# Designing a minibinder for phosphatidylethanolamine-binding protein

A tryptophan on a strand, surrounded by loops rich in proline and lysine, marks this site on phosphatidylethanolamine-binding protein. All structures and binding effects described here come from prediction, not measurement.

Target sequence: MPLTLSSPAFHHNEEIPQKYTCEGTEVSPPLDVSNPPEGTKSFALIVDDPDAPDPKAPKMTWIHWVFYNLPVNVSTIPEKSAAAPAGSLPGLNSWKKIGYGGPCPPIGQHRYFHKLYALDILLPDLKNPGKEKLLDAMKGHILEEATLIGLYQKRKH

Starting binder, 66 residues: QSPETRKADIEELKKIYAEEQGDNPALIRRIVEILKKLHPGIDPEDFKEDNLPKEVLQLVYIFLGQ

Structure prediction before any mutation:
């Protein structure tokens, strides 16, 4: 597998630990980047949930984390990253805030798609872009994309 | 249920949400009650925070078309 996004905290298609969700401390999870393609100048990450509000009746994709211009020499994104990992620029989530918002599904088990993009450019400062503005700026510059899916369902009391 | 009742519930939600600026448990409970009418799978007991929790904001945003 060429470009790969993984996490020491959860495996692909496995549950995201409560620590990284609204039911825990809600810090960002640790992520590992491997095998960037030749010509990579930066990375971008978009984390979103297509199952909102209810996987049995989804109505929109909910954006949890946006950042871009991550340096190409970064292979480890630590947990508890601020609005964005060091050296990168943040974007807006669907709560209208910069930085990471943890899984907090109102109904059922949702899928959280961590999508990493290897870009052949450094983007200008887009000034806290949302997902669509970032995707538009990346058009024509994506060398490779990698996906890590985590699952989460809130505990019932 | 009916398109008219659903529209009235959405309009009431818009009014309450426009007034919500901080943590008000009575307003949160009322928002959740309206959301249950709009989406019957919602269980009010799942939303016991004293502030406007992230899952309630998500639901409000979706149903207000934001």

The starting binder lays helix 3 against target W62, P53 and P106, while the preceding loop reaches target D54, I107 and K156. Each variant is made from the current lead, the best design so far, and compared with it. Residues belong to the binder unless marked as the target's.

## Variant 1

Problem. S2->T/Q58->M: keep or toss, going by predicted binding?

Solution. Keep; predicted binding improves, making this the current lead. In helix 3, Q58 rests against target W62 and P106, and M58 also reaches target W95. A flexible, nonpolar side chain plausibly suits these rings better than an amide. Position 2 makes no lasting contact either way, but neither substitution is tested alone.

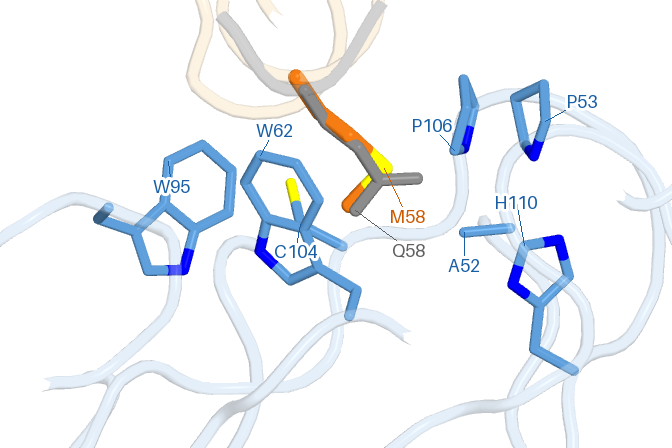
Q58->M near target W62, W95 and P106, with the old side chain gray, the new one orange and target residues blue. The close-ups each come from a single predicted structure, whose polar contacts are dashed; the description keeps to bonds found in a majority of the models.

## Variant 2

Problem. What would you expect F47->V to do to binding, if anything?

Solution. Weaken it greatly, according to the prediction, which finds no reliable pose. F47 only grazes target P106 and H157, so its contacts hardly explain the drop. Its ring may support the binder's loop.

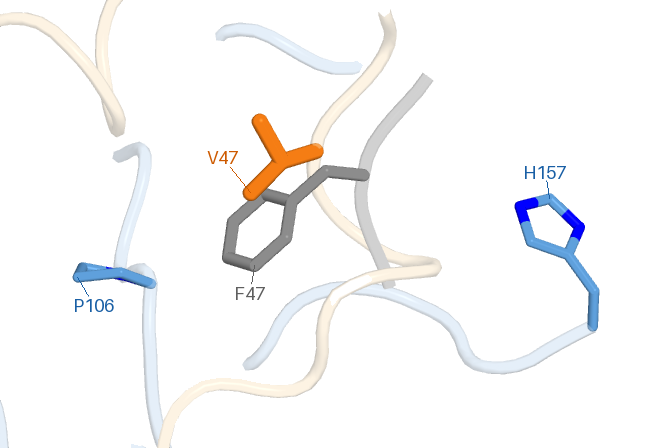
F47->V beside target P106 and H157.

## Variant 3

Problem. Is I28->L predicted to strengthen or weaken binding?

Solution. It is predicted to strengthen it, and is carried forward. Neither side chain at this helix 2 position engages the target. Elsewhere, D46 gains a backbone hydrogen bond to target K154, and N51 bonds to the backbone of target C22, while K54 and E55 lose some packing. Leucine may help indirectly by settling the fold.

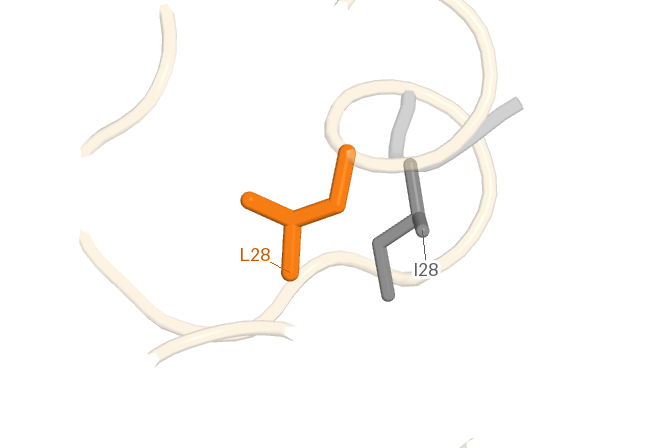
I28->L, with no target residue close enough to draw.

## Variant 4

Problem. E33->V/P53->K/Y61->G: keep or toss?

Solution. Toss; predicted binding worsens sharply, with no dependable pose. E33 in helix 2 and P53 in helix 3 have no stable target contact, whereas Y61 lies against target W62. Glycine removes that ring and may loosen helix 3, though any of the three could contribute.

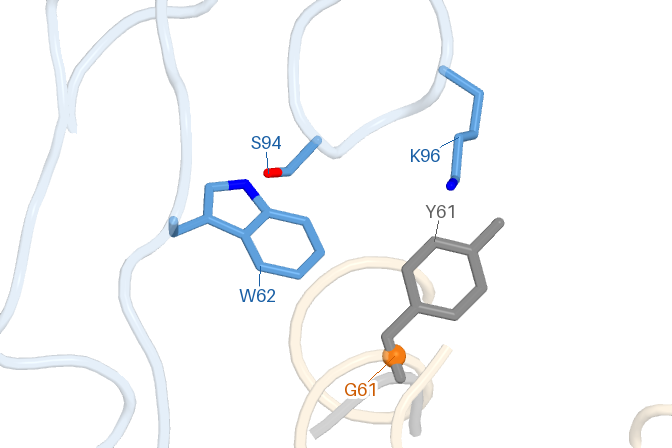
Y61->G near target W62, S94 and K96.

## Variant 5

Problem. How would you expect H39->N/K48->T to affect binding?

Solution. The model expects much weaker binding and cannot place the binder confidently. In the current lead's loop, H39 hydrogen-bonds to target D54 and touches target I107, while K48 forms a salt bridge with target E23. Both polar links are altered together, so their effects cannot be separated here.

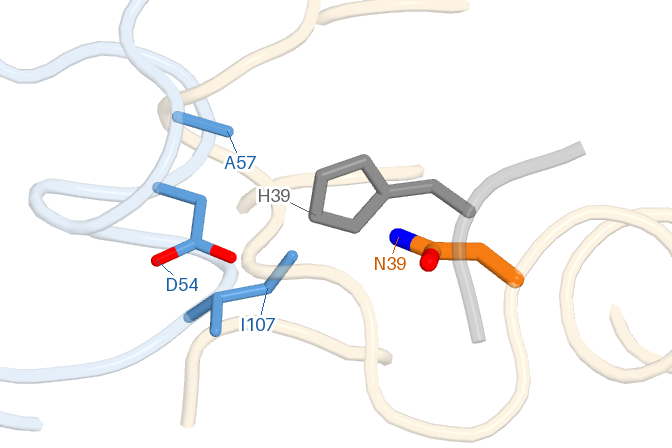
H39->N, laid onto the earlier pose, near target D54, A57 and I107.

## Variant 6

Problem. Is K48->T alone predicted to strengthen or weaken binding?

Solution. Neither; predicted binding stays about the same, and the current lead stands. Threonine gives up the salt bridge to target E23 without a replacement. That pairing appears dispensable, which points toward H39->N in variant 5.

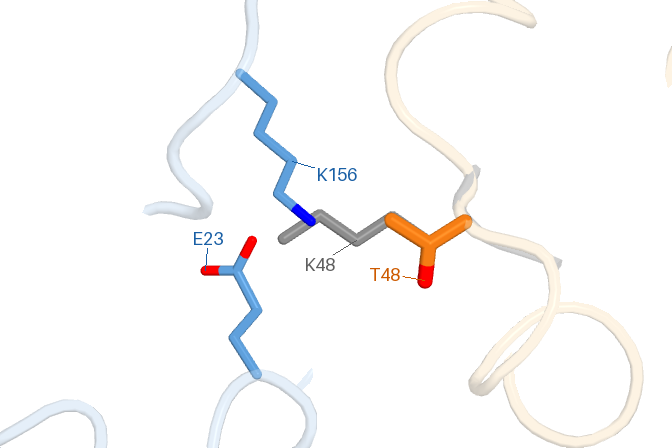
K48->T near target E23 and K156.

## Variant 7

Problem. H39->F/G41->W/K54->F: keep or toss?

Solution. Toss; computed binding falls steeply, and no convincing pose emerges. Phenylalanine can reproduce neither the hydrogen bond from H39 to target D54 nor the salt bridge from K54, in helix 3, to target E26. Tryptophan may also crowd the loop where G41 skims target I107. None of these explanations is isolated.

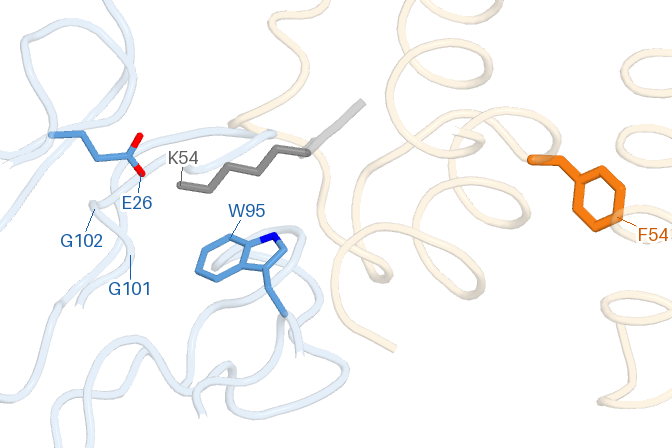
K54->F, laid onto the earlier pose, near target E26, W95, G101 and G102.

## Variant 8

Problem. What do you expect E45->A/F47->W/Y61->F to do to binding?

Solution. It is predicted to weaken it severely, leaving the pose uncertain. In the current lead, E45 makes a backbone hydrogen bond to target H157, F47 meets target P106, and Y61 meets target W62. Together with variant 2, this hints that position 47 needs a particular size, but the other substitutions cloud that inference.

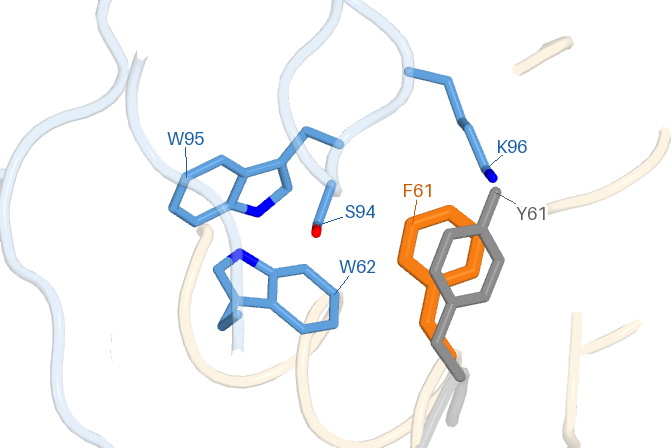
Y61->F near target W62, S94, W95 and K96.

## Variant 9

Problem. Is H39->N/N51->T predicted to strengthen or weaken binding?

Solution. It is predicted to weaken it greatly, so the lead is unchanged. N39 merely brushes target D54, without histidine's hydrogen bond. In helix 3, T51 loses the contacts of N51 with target C22 and C104. Other parts of that helix gain packing, but D46 loses its bond to target K154 and F47 leaves target P106, suggesting a disturbed loop.

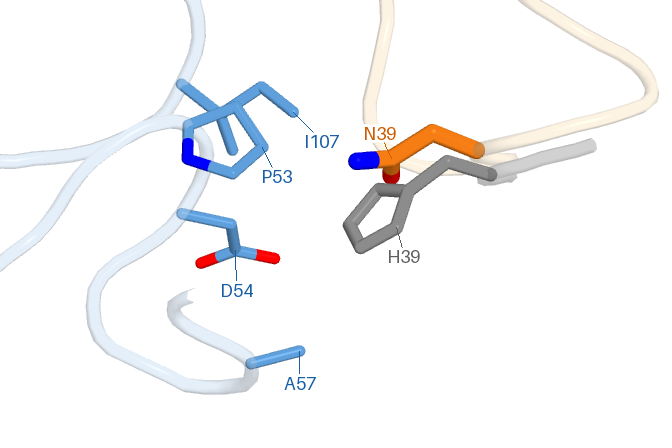
H39->N near target P53, D54, A57 and I107.

## Variant 10

Problem. D46->E/I62->Y: keep or toss?

Solution. Toss; modelled binding is far worse, without a reliable pose. I62 in helix 3 nestles among target A52, P53, K59 and M60, where tyrosine may be too large. Glutamate keeps the charge of loop residue D46, but its extra length could upset the salt bridge to target K156. Either might be responsible.

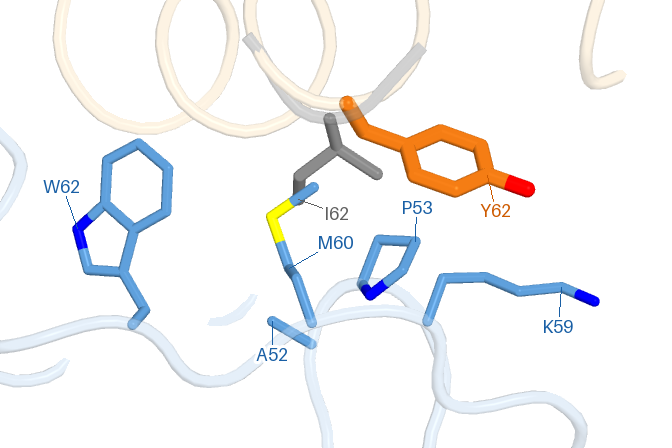
I62->Y among target A52, P53, K59, M60 and W62.

## Variant 11

Problem. What effect on binding would you expect from F63->Y?

Solution. The prediction is weaker binding, so F63 stays. Both rings, late in helix 3, lie against target K59. The contacts do not explain why the added hydroxyl is disfavored.

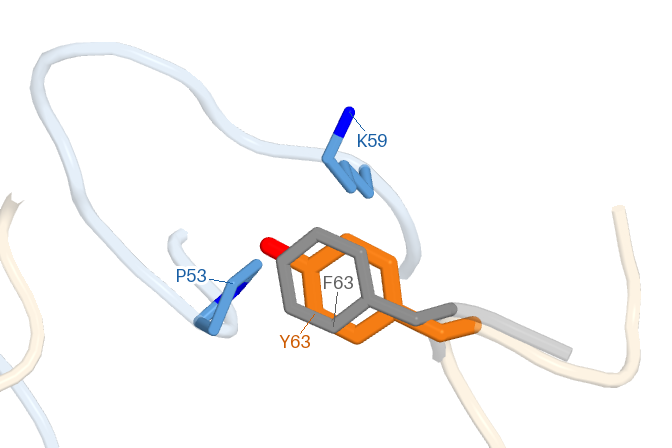
F63->Y beside target P53 and K59.

## Variant 12

Problem. Is H39->N alone predicted to strengthen or weaken binding?

Solution. It is predicted to weaken it, and is dropped. Asparagine loses hold of target D54 and I107, and the pose shifts. K54 gains packing with target E26, but I42, D46 and F47 lose contacts with target I107, K156 and P106, respectively. Histidine seems to anchor the loop with a reach that asparagine lacks.

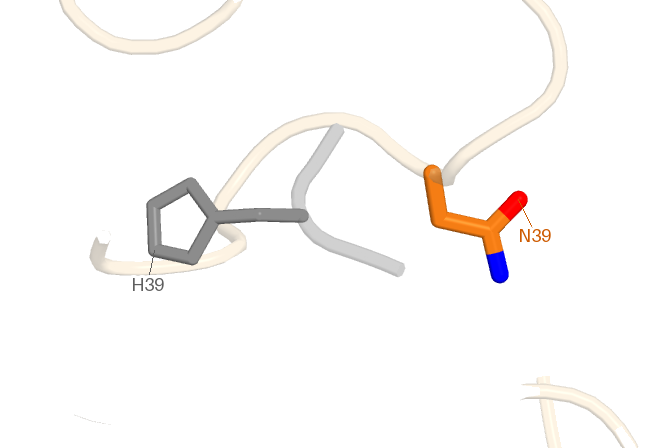
H39->N, with the old binder laid onto the new pose and no target residue close enough to draw.

## Variant 13

Problem. D43->N/Y61->F: keep or toss?

Solution. Toss; predicted binding worsens. Loop residue D43 only just reaches target K156, and neutral N43 makes no lasting contact. F61 still meets target W62 and adds target K96, so lost packing is not the explanation. The missing charge or hydroxyl could matter.

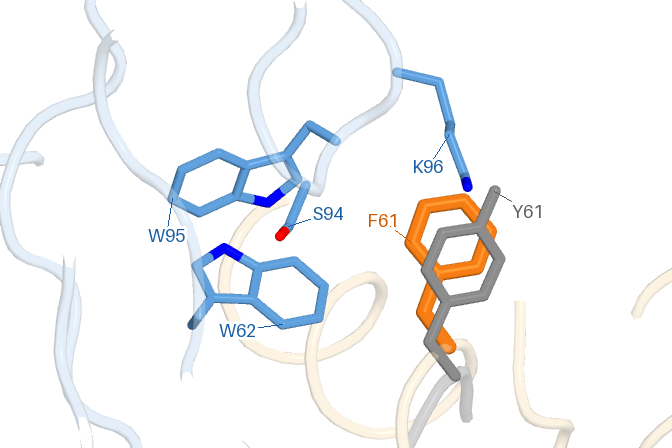
Y61->F beside target W62, S94, W95 and K96.

## Variant 14

Problem. What would you expect Y61->G alone to do to binding?

Solution. Weaken it, the model predicts, so Y61 remains. Glycine abandons target W62 and only grazes target M60. I62 picks up contact with target W62, while F47 loses target P106. The ring appears useful, although the milder drop suggests that the other substitutions also mattered in variant 4.

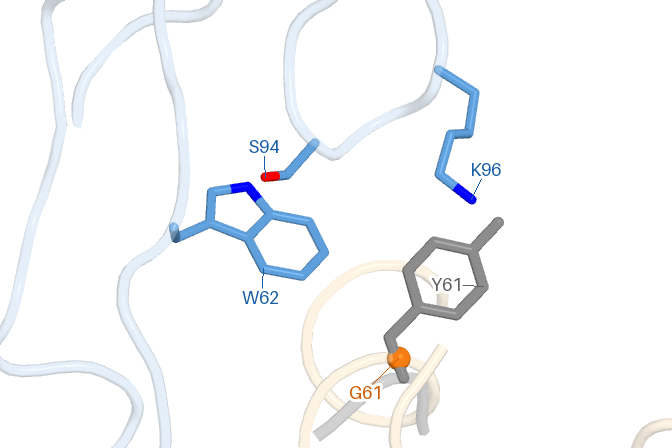
Y61->G near target W62, S94 and K96.

## Variant 15

Problem. Is E45->P/M58->L/I62->P predicted to strengthen or weaken binding?

Solution. It is predicted to weaken it drastically, with no trustworthy pose. Proline lacks a backbone NH, so it could break helix 3 where I62 meets target A52 and P53, or reshape the loop where E45 bonds to target H157. Branched leucine may fit target W62 and W95 less well than methionine. The individual effects are unresolved.

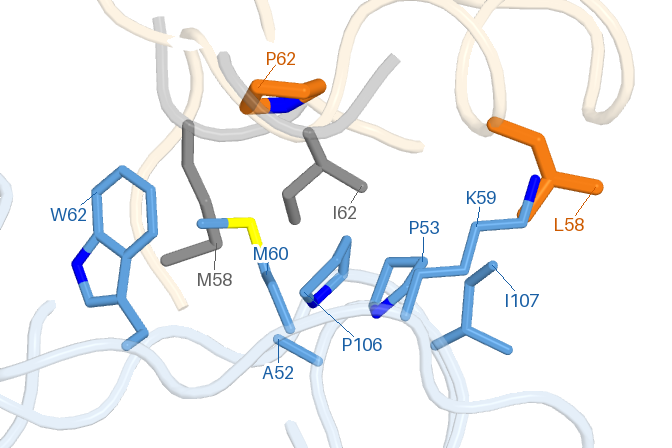
I62->P and M58->L near target A52, P53, K59, M60, W62, P106 and I107.

## Variant 16

Problem. G41->A/D50->K: keep or toss?

Solution. Keep; predicted binding improves, giving a new current lead. Alanine's methyl turns a glancing touch on target I107 into packing. D50, in the same loop, has no steady partner, whereas K50 hydrogen-bonds to the backbone of target C22. A positive charge may also suit nearby target E23. Either or both could supply the gain.

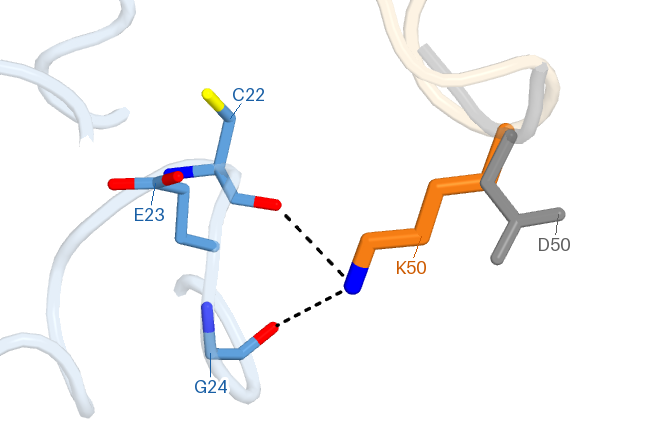
D50->K near target C22, E23 and G24.

## Variant 17

Problem. How do you expect A41->I/Q66->E to affect binding?

Solution. Predicted binding is much weaker, so both are discarded. I41 still meets target I107, the terminal E66 gains a salt bridge to target K59, and helix 3 adds packing. However, D46 loses its bond to target K154 and its packing with target K156, and K50 releases target C22. Isoleucine's bulk or the new charge pair may displace the loop.

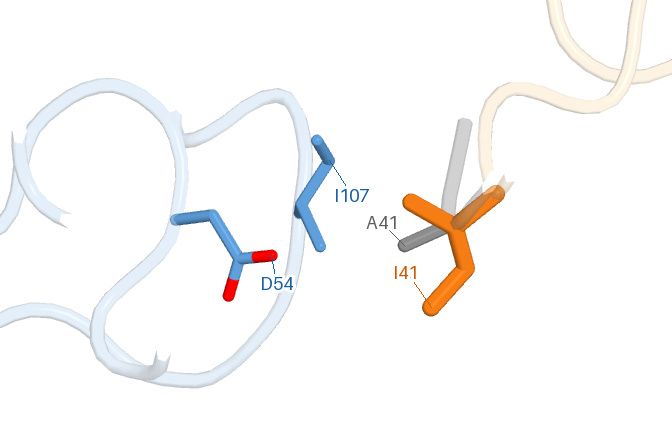
A41->I near target D54 and I107.

## Variant 18

Problem. Is I10->L/K48->T/N51->T predicted to strengthen or weaken binding?

Solution. It is predicted to strengthen it, and all three are kept. Position 10 in helix 1 stays off the target. T48 rests against target H157, which K48 only skims in this lead. T51 retains packing with target C22 and C104, although both it and K50 lose their bonds to that C22 backbone. L57 gains target W62, L59 gains target P53, and K54 packs against target E26. Better packing may outweigh the lost bonds, but no single substitution earns the credit. The contrast with variant 9 suggests that T51's effect depends on context.

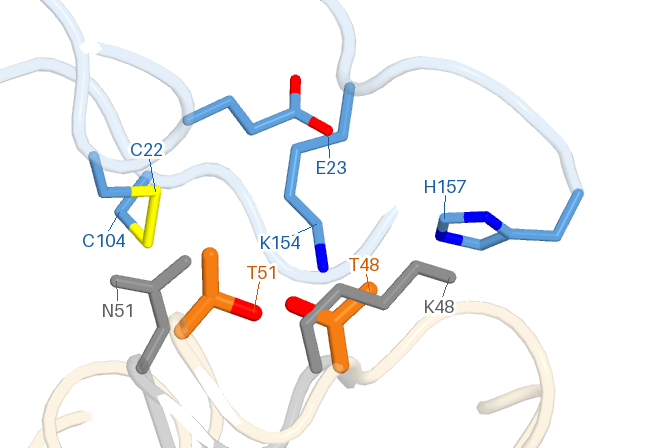
N51->T and K48->T near target C22, E23, C104, K154 and H157.

## What this target wants

Variant 18 is the best design overall, with a confidently modelled interface and far better predicted binding than the start.

Final binder: QTPETRKADLEELKKIYAEEQGDNPALLRRIVEILKKLHPAIDPEDFTEKTLPKEVLMLVYIFLGQ

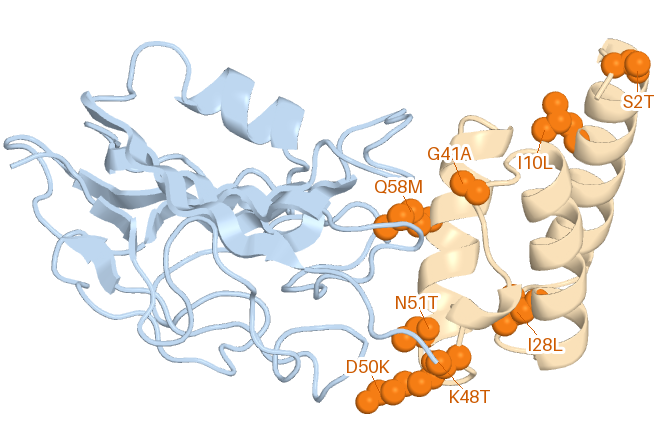
The final complex, with the target pale blue, the binder pale orange and side chains that differ from the start as orange spheres.

The predictions favor a largely nonpolar face on helix 3. L57, M58 and Y61 cover target W62, with the first two also reaching target W95. L59 meets target P53 and P106, compact I62 sits among target A52, P53, K59 and M60, and F63 lies against target K59. Charged residues flank this face, pairing K54 with target E26 and E55 with target K154.

In the loop, the favored pattern is histidine at 39 for target D54, a small residue at 41 and nonpolar I42 near target I107, aspartate at 46 for target K154 and K156, and phenylalanine at 47 for target P106. T48, K50 and T51 meet target H157, G24 and C22, respectively.

Single substitutions argue against asparagine at 39, valine at 47, glycine at 61 and tyrosine at 63. Bulk at 41 or 62 and proline in the middle or end of helix 3 also look unfavorable, though only in combinations. An added salt bridge is no guarantee of better predicted binding; the predictions tend to favor designs that keep the loop and helix seated together.